Side-chain swaps in a nanobody designed against an Anaeromyxobacter DUF2917 protein

The target was a DUF2917 domain-containing protein from Anaeromyxobacter.

Target sequence: MTTSRTTTSEMWELPENAAQRLPAGIGIAVRVERGTVLVTQEGDLDDHVLERGDEFVLSRSGLAVAWALSEAALSIHPAVHRMAA

Starting nanobody (VHH), numbered sequentially along the chain: QVQLQESGGGLVQAGGSLRLSCAASGRTFNIKRMGWYRQAPGKERELVATILYSGFPNYADSVRGRFTIARDNAKNTVYLQMNSLNPEDTAVYYCNASRVNIYLGEVYNYWGQGTQVTVSS

The two are predicted to dock like this:
């Protein structure tokens, strides 16, 4: 059983060193359009460094943050969960 | 509550080298990034180099190929090797350490007091 959540994609622009909390949810995707962004998830010790063209899909349901290591633009895409027909 | 102690600044002739060090003490758990910024008189502070806990470095274009950043996580210490210095590198160099407060979605920055680097011709 999958759940579907209706949200819209978001585009963020962050100045260097800015951080912003990401929407919570497994499957939410972060794609970097410009700059360098570190994504960190609660309890996750890995550094998820994203540059232009990179995407990271949240793998944990807890708190997560996007941190602009340089001036950055990124898009946040909602989790898409569908049960296959 | 992170204290940063810088060392290695000074006066050097153009073309010379200098190595900066900065040790973090206090509550050093989860320092995600350490690095160096600099500020010349009358200018805004600018990034020089940073390095993540994983060893991933980042450099300003003006120093790429001349400066090397390194980090010793066991000592919570960051180093900046500065080669081929020119007078435009003259500035106060500030050590920075950053951690993410995941609960607030904020980056907390800690700064050293700065060390003067002067490059003469």

All structures and binding changes described here were predicted by computation, and none was observed experimentally.

In the first step, the predicted binding call for Leu104Pro, in the binder's CDR3, was a loss. Leu104 had made no steady contact with the target, yet the proline variant could not be placed with confidence. Proline restricts the backbone and may have disturbed the loop's shape. The starting design remained the running best.

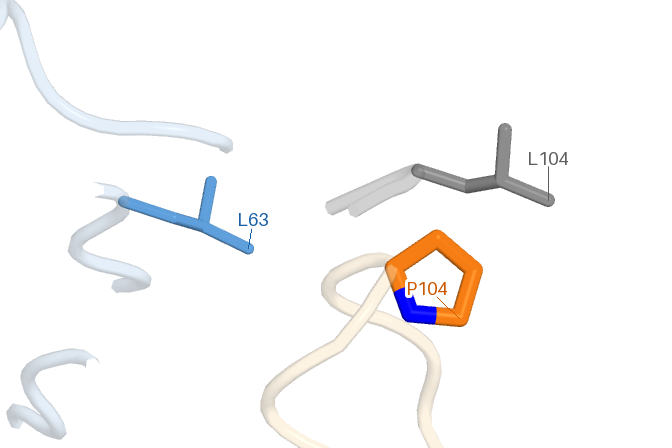
Leu104Pro is shown with target Leu63, with the old side chain in gray, the new one in orange and target residues in blue. These views use one predicted model apiece and draw its polar contacts as dashes; some don't hold up in repeat predictions, and the text doesn't count them.

The Val100Trp variant, also in CDR3, was predicted to bind less avidly than the running best. Valine had rested against target Val65 and Trp67, whereas tryptophan gave no reliable binding geometry. The large indole ring was probably hard to accommodate on these strand residues.

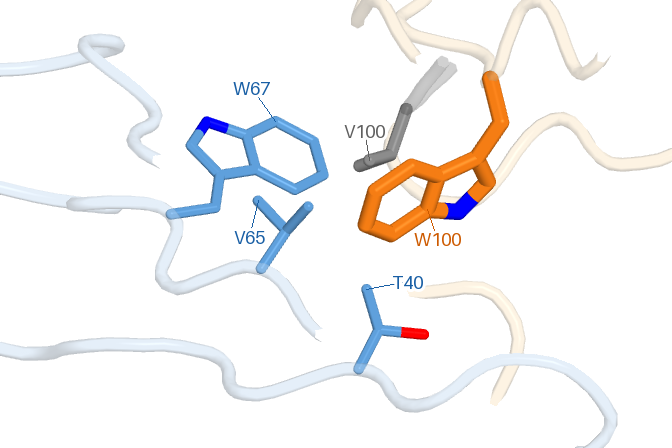
Val100Trp, overlaid on the earlier design's pose, is shown with target Thr40, Val65 and Trp67.

Phe56Tyr, in CDR2, gave a binder likely tighter than the running best. The ring still lay against target Val49, and the added hydroxyl formed a hydrogen bond with target Glu51. Gaining a polar partner while keeping the nonpolar contact plausibly explained the improvement, although binder Leu52 lost contact with target Asp47. The swap was carried forward.

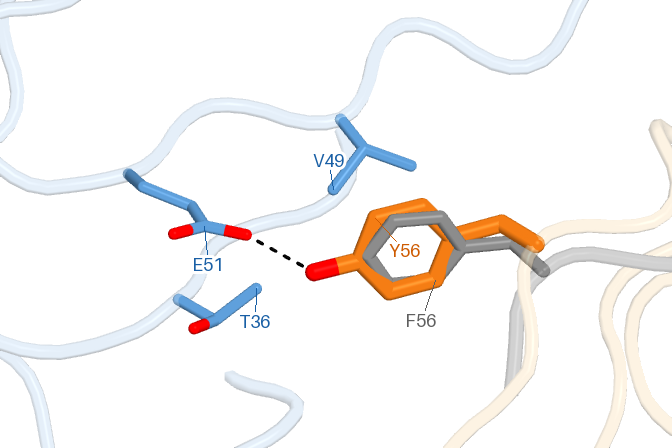
Phe56Tyr is shown with target Thr36, Val49 and Glu51.

With Gly105Asp in CDR3, predicted affinity fell sharply relative to the running best. Glycine had only grazed target Ala19, Gln20, Arg21 and Val65, and the aspartate variant had no dependable pose. Although the nearby arginine offered an opposite charge, there may have been too little room for a side chain.

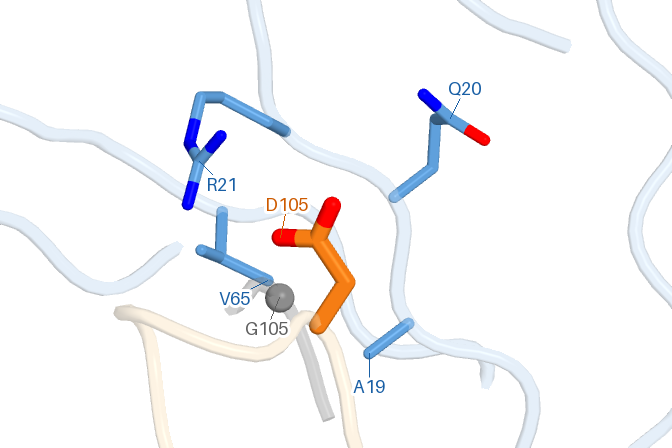
Gly105Asp is shown with target Ala19, Gln20, Arg21 and Val65.

The computed binding call for Tyr103Arg, in CDR3, was essentially no change. Arginine kept the backbone hydrogen bond to target Arg21 and the packing against target Leu63, but lost tyrosine's hydrogen bond to target Glu42. That bond therefore seemed dispensable. The running best retained tyrosine.

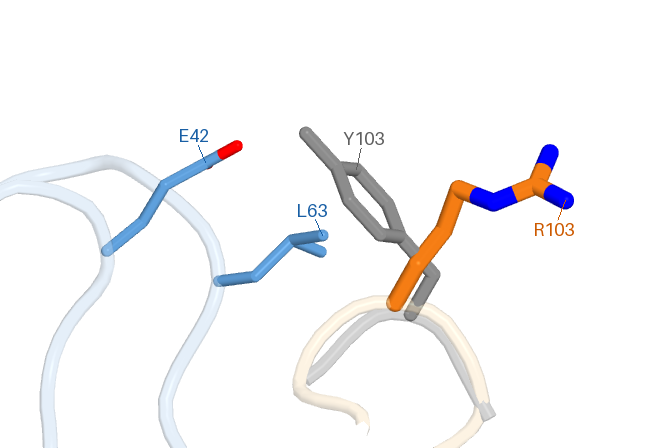
Tyr103Arg is shown with target Glu42 and Leu63.

The Tyr103Asn variant was expected to bind less avidly than the running best. No trustworthy pose emerged to compare with tyrosine's contacts at target Arg21, Glu42 and Leu63. A short polar side chain may have suited the neighborhood of the leucine poorly, since tyrosine and arginine both offered more nonpolar surface.

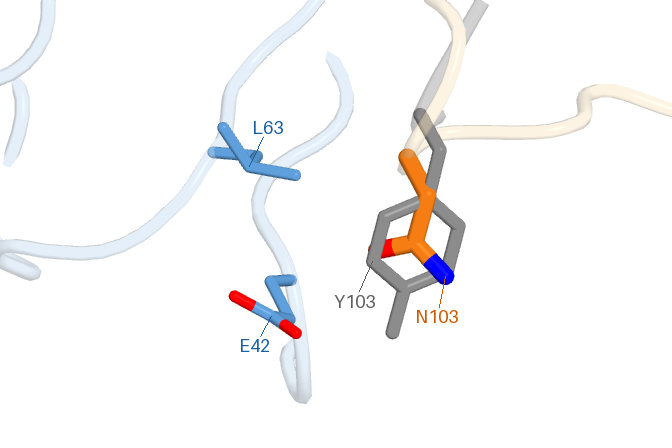
Tyr103Asn is shown with target Glu42 and Leu63.

Gly105Leu gave a binder likely looser than the running best. Leucine packed against target Ala19, Gln20, Arg21 and Val65, which glycine had merely brushed, and binder Tyr103 gained packing with target Glu42. However, binder Val100 lost target Val65, and binder Ile102 lost target Gln41. The added bulk apparently made its contacts at the expense of its neighbors.

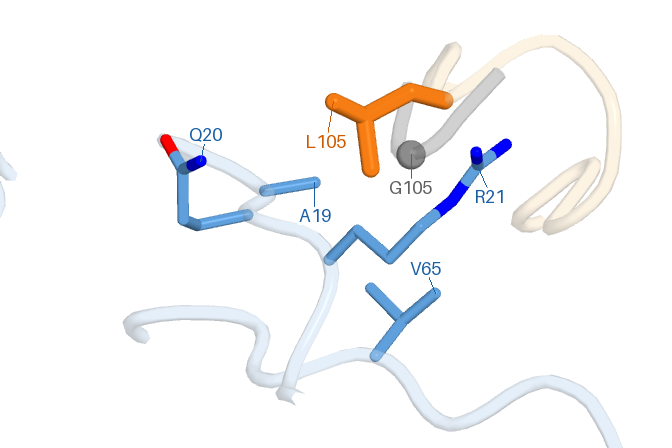
Gly105Leu is shown with target Ala19, Gln20, Arg21 and Val65.

With Gly105Met, modelled affinity dropped far below that of the running best, and the binder's placement was uncertain. Charged, branched and flexible side chains had now all fared worse than glycine. This suggested that the loop needed either glycine's small size or its backbone freedom where it passed the target strand.

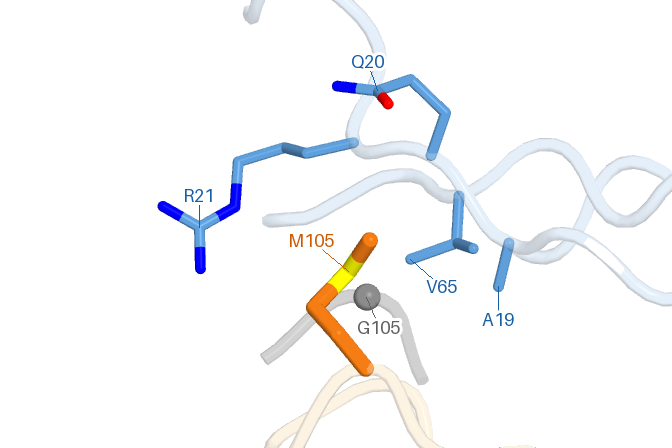
Gly105Met is shown with target Ala19, Gln20, Arg21 and Val65.

The predicted binding call for Ile102Met, in CDR3, was a large gain. Isoleucine had contacted target Gln41, Glu42, Leu63, Ala64 and Val65; methionine kept all five and also reached target Thr40. Its longer, unbranched side chain probably fitted this patch more closely. Elsewhere, binder Leu52 traded target Leu69 for Asp47, binder Tyr53 met target Leu45, and binder Tyr103 lost its hydrogen bond to target Glu42. Met102 joined Tyr56 in the running best.

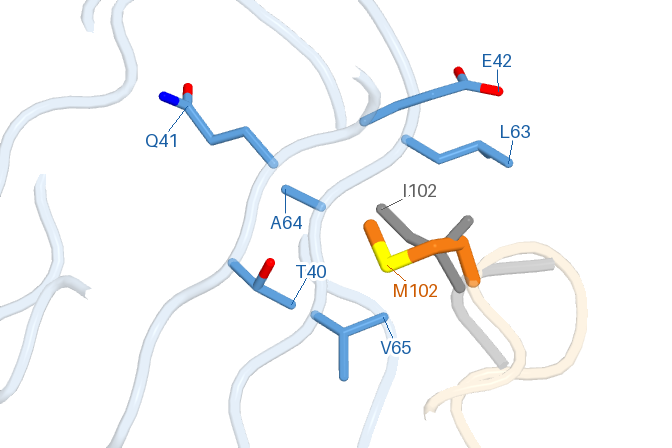
Ile102Met is shown with target Thr40, Gln41, Glu42, Leu63, Ala64 and Val65.

The Val100Tyr variant was predicted to bind far less avidly than the running best. Tyrosine kept valine's contacts with target Val65 and Trp67 and added packing and a hydrogen bond at target Thr40. Binder Arg33 and Tyr37 gained polar contacts with target Glu16, and Arg33 bonded to the backbone of target Leu69. Meanwhile, binder Leu52 and Tyr53 lost their hold on target Asp47, and Tyr53 on target Leu45. These contacts alone did not explain so large a loss, but the tryptophan result likewise suggested that an aromatic ring was too bulky here.

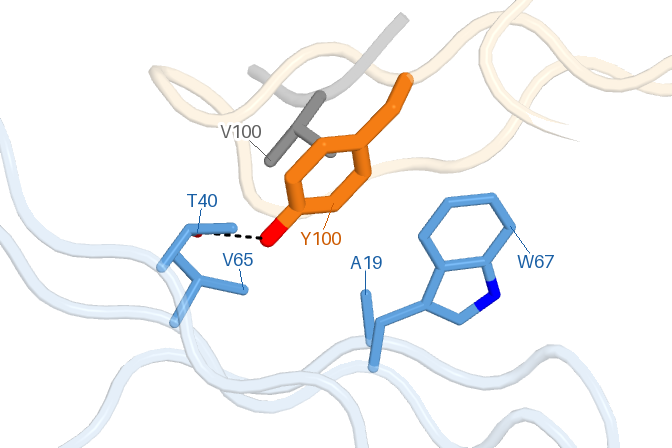
Val100Tyr is shown with target Ala19, Thr40, Val65 and Trp67.

Arg33Lys, in CDR1, gave a binder likely looser than the running best. Lysine preserved the hydrogen bond to target Asn17 and the packing against target Trp67. Both it and binder Leu52 gained contact with target Leu69, while binder Tyr53 lost target Leu45. The contacts gave no clear reason for the decline, though arginine's flat guanidinium group may have suited the tryptophan ring better.

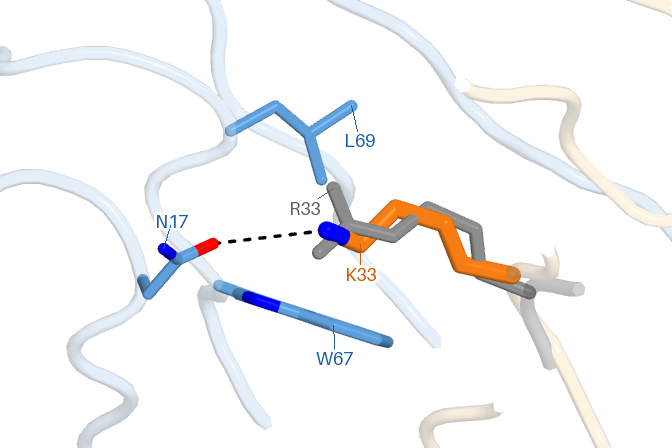
Arg33Lys is shown with target Asn17, Trp67 and Leu69.

With Asn58Leu in CDR2, predicted affinity rose relative to the running best. Asparagine had lacked a consistent partner, whereas leucine settled against target Thr36 and Leu69, a natural match for a nonpolar side chain. Binder Arg33 also gained a salt bridge with target Glu16, along with packing and a hydrogen bond to the backbone at target Leu69. These gains apparently outweighed the loss of contacts from binder Leu52 and Tyr53 to the target's Leu45 and Asp47 region. The swap was carried forward.

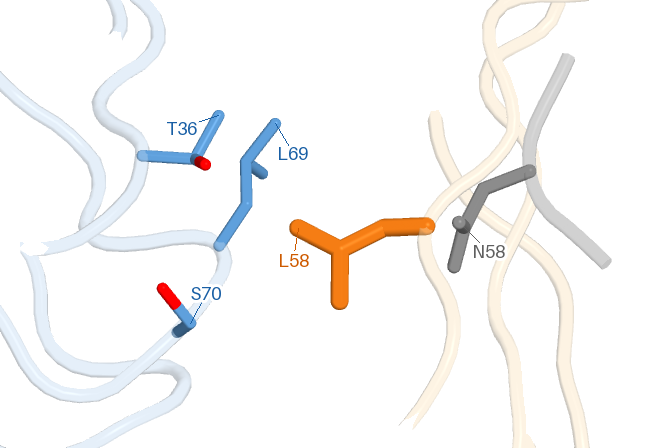
Asn58Leu is shown with target Thr36, Leu69 and Ser70.

The computed binding call for Leu52Phe, in CDR2, was a large loss. Phenylalanine kept leucine's contacts with target Leu38 and Leu69 and added target Asp47, to which binder Ser54 gained a backbone hydrogen bond. However, binder Arg33 lost its links to target Glu16 and Leu69. The larger ring may have shifted the binder away from those partners.

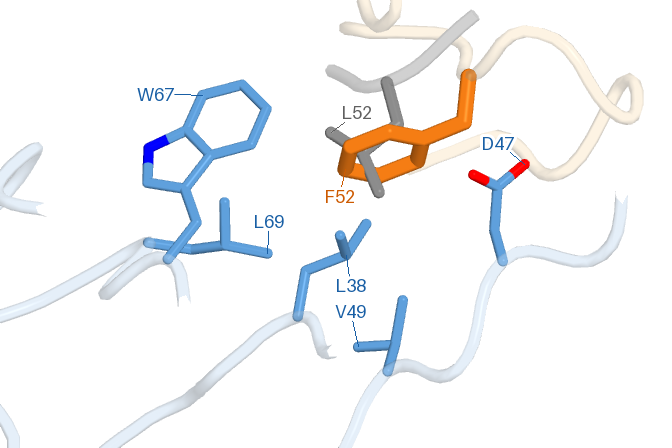
Leu52Phe is shown with target Leu38, Asp47, Val49, Trp67 and Leu69.

The Tyr56Val variant was expected to bind less avidly than the running best. Valine, presumably too short, kept neither the packing against target Val49 nor the hydrogen bond to target Glu51. Binder Lys32 gained a hydrogen bond to target Thr40, but binder Arg33 again lost target Glu16 and Leu69.

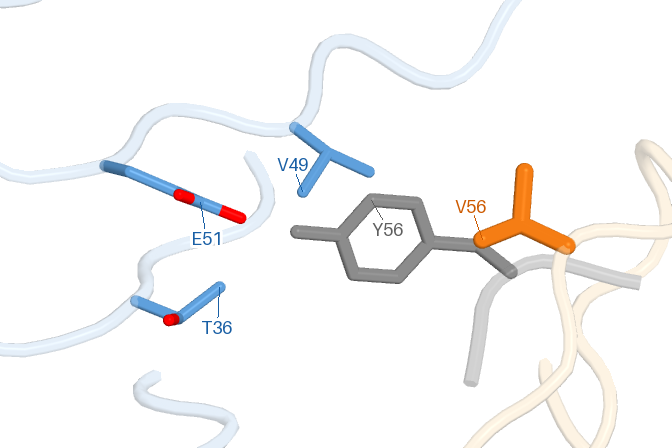
Tyr56Val is shown with target Thr36, Val49 and Glu51.

Val107Gln, in CDR3, gave a binder likely much looser than the running best. Valine had nestled against target Asn17, Ala19 and Trp67. Glutamine kept Ala19 and hydrogen-bonded to both the side chain and backbone of Asn17, but left Trp67. The new bonds, which would compete with water, apparently could not replace nonpolar packing against the tryptophan.

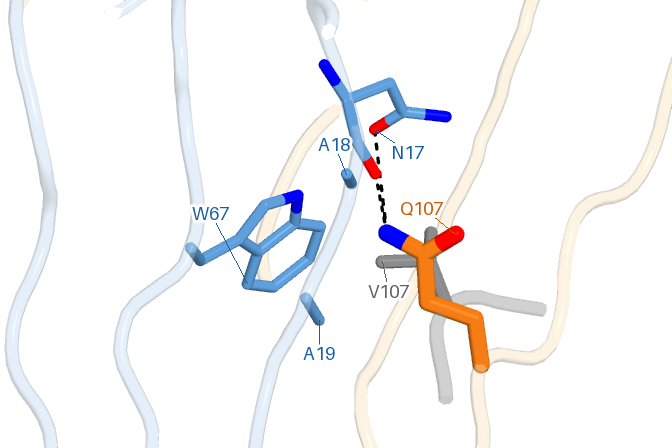
Val107Gln is shown with target Asn17, Ala18, Ala19 and Trp67.

With Tyr103Ile, predicted affinity roughly matched that of the running best. The backbone hydrogen bond to target Arg21 persisted, while packing against target Leu63 disappeared. That packing thus seemed inessential in this design, leaving the earlier asparagine result only partly explained. Tyrosine was retained.

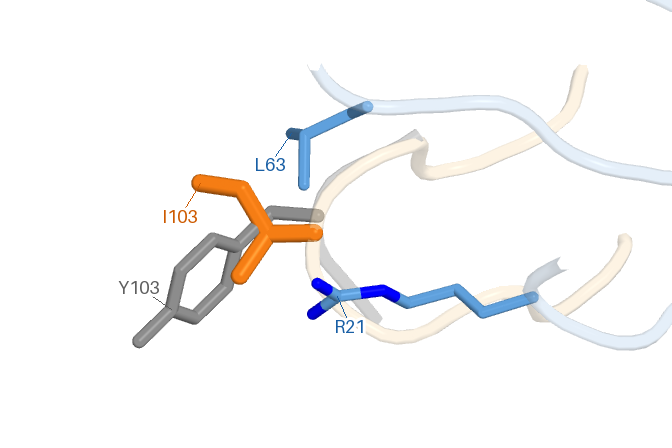
Tyr103Ile is shown with target Arg21 and Leu63.

The best design overall combined Phe56Tyr, Asn58Leu and Ile102Met. It had a confidently modelled interface and was predicted to bind far better than the starting nanobody.

Final sequence: QVQLQESGGGLVQAGGSLRLSCAASGRTFNIKRMGWYRQAPGKERELVATILYSGYPLYADSVRGRFTIARDNAKNTVYLQMNSLNPEDTAVYYCNASRVNMYLGEVYNYWGQGTQVTVSS

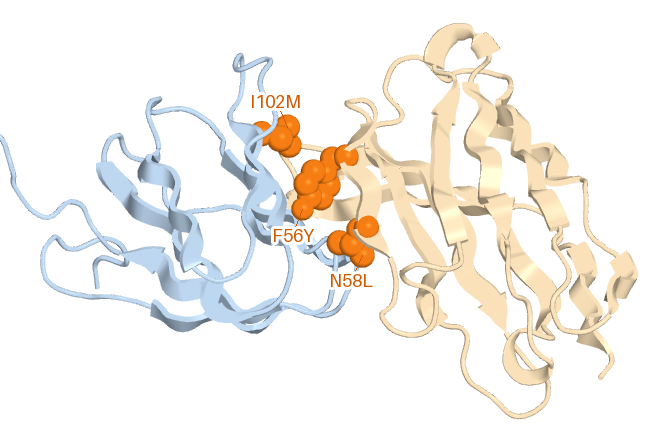
The whole final complex is shown with the target in pale blue, the binder in pale orange and the side chains that differ from the start as orange spheres.

Taken together, the predictions favored closely fitted nonpolar side chains bordered by polar contacts. Target Trp67 was a hub, touched by binder Lys32, Arg33, Ser98, Val100 and Val107, and compact valines were preferred at 100 and 107 over the alternatives tried. Methionine at binder 102 suited the patch formed by target residues 40 to 42 and 63 to 65. In the binder's CDR2, leucines at 52 and 58 covered target Leu38, Thr36 and Leu69, while tyrosine at 56 served both target Val49 and Glu51. Arginine was favored at binder 33, where it reached target Glu16, Asn17 and Leu69, and binder Lys32 paired with target Asp47. Binder position 103 tolerated tyrosine, arginine or isoleucine, each keeping the backbone bond to target Arg21.

On the binder, the predictions argued against aromatic bulk at 52 or 100, lysine at 33, valine at 56, asparagine at 103, proline at 104, glutamine at 107 and every tested replacement of Gly105. They favored new contacts where a side chain fitted the available surface, and often penalized those that came at the cost of established packing.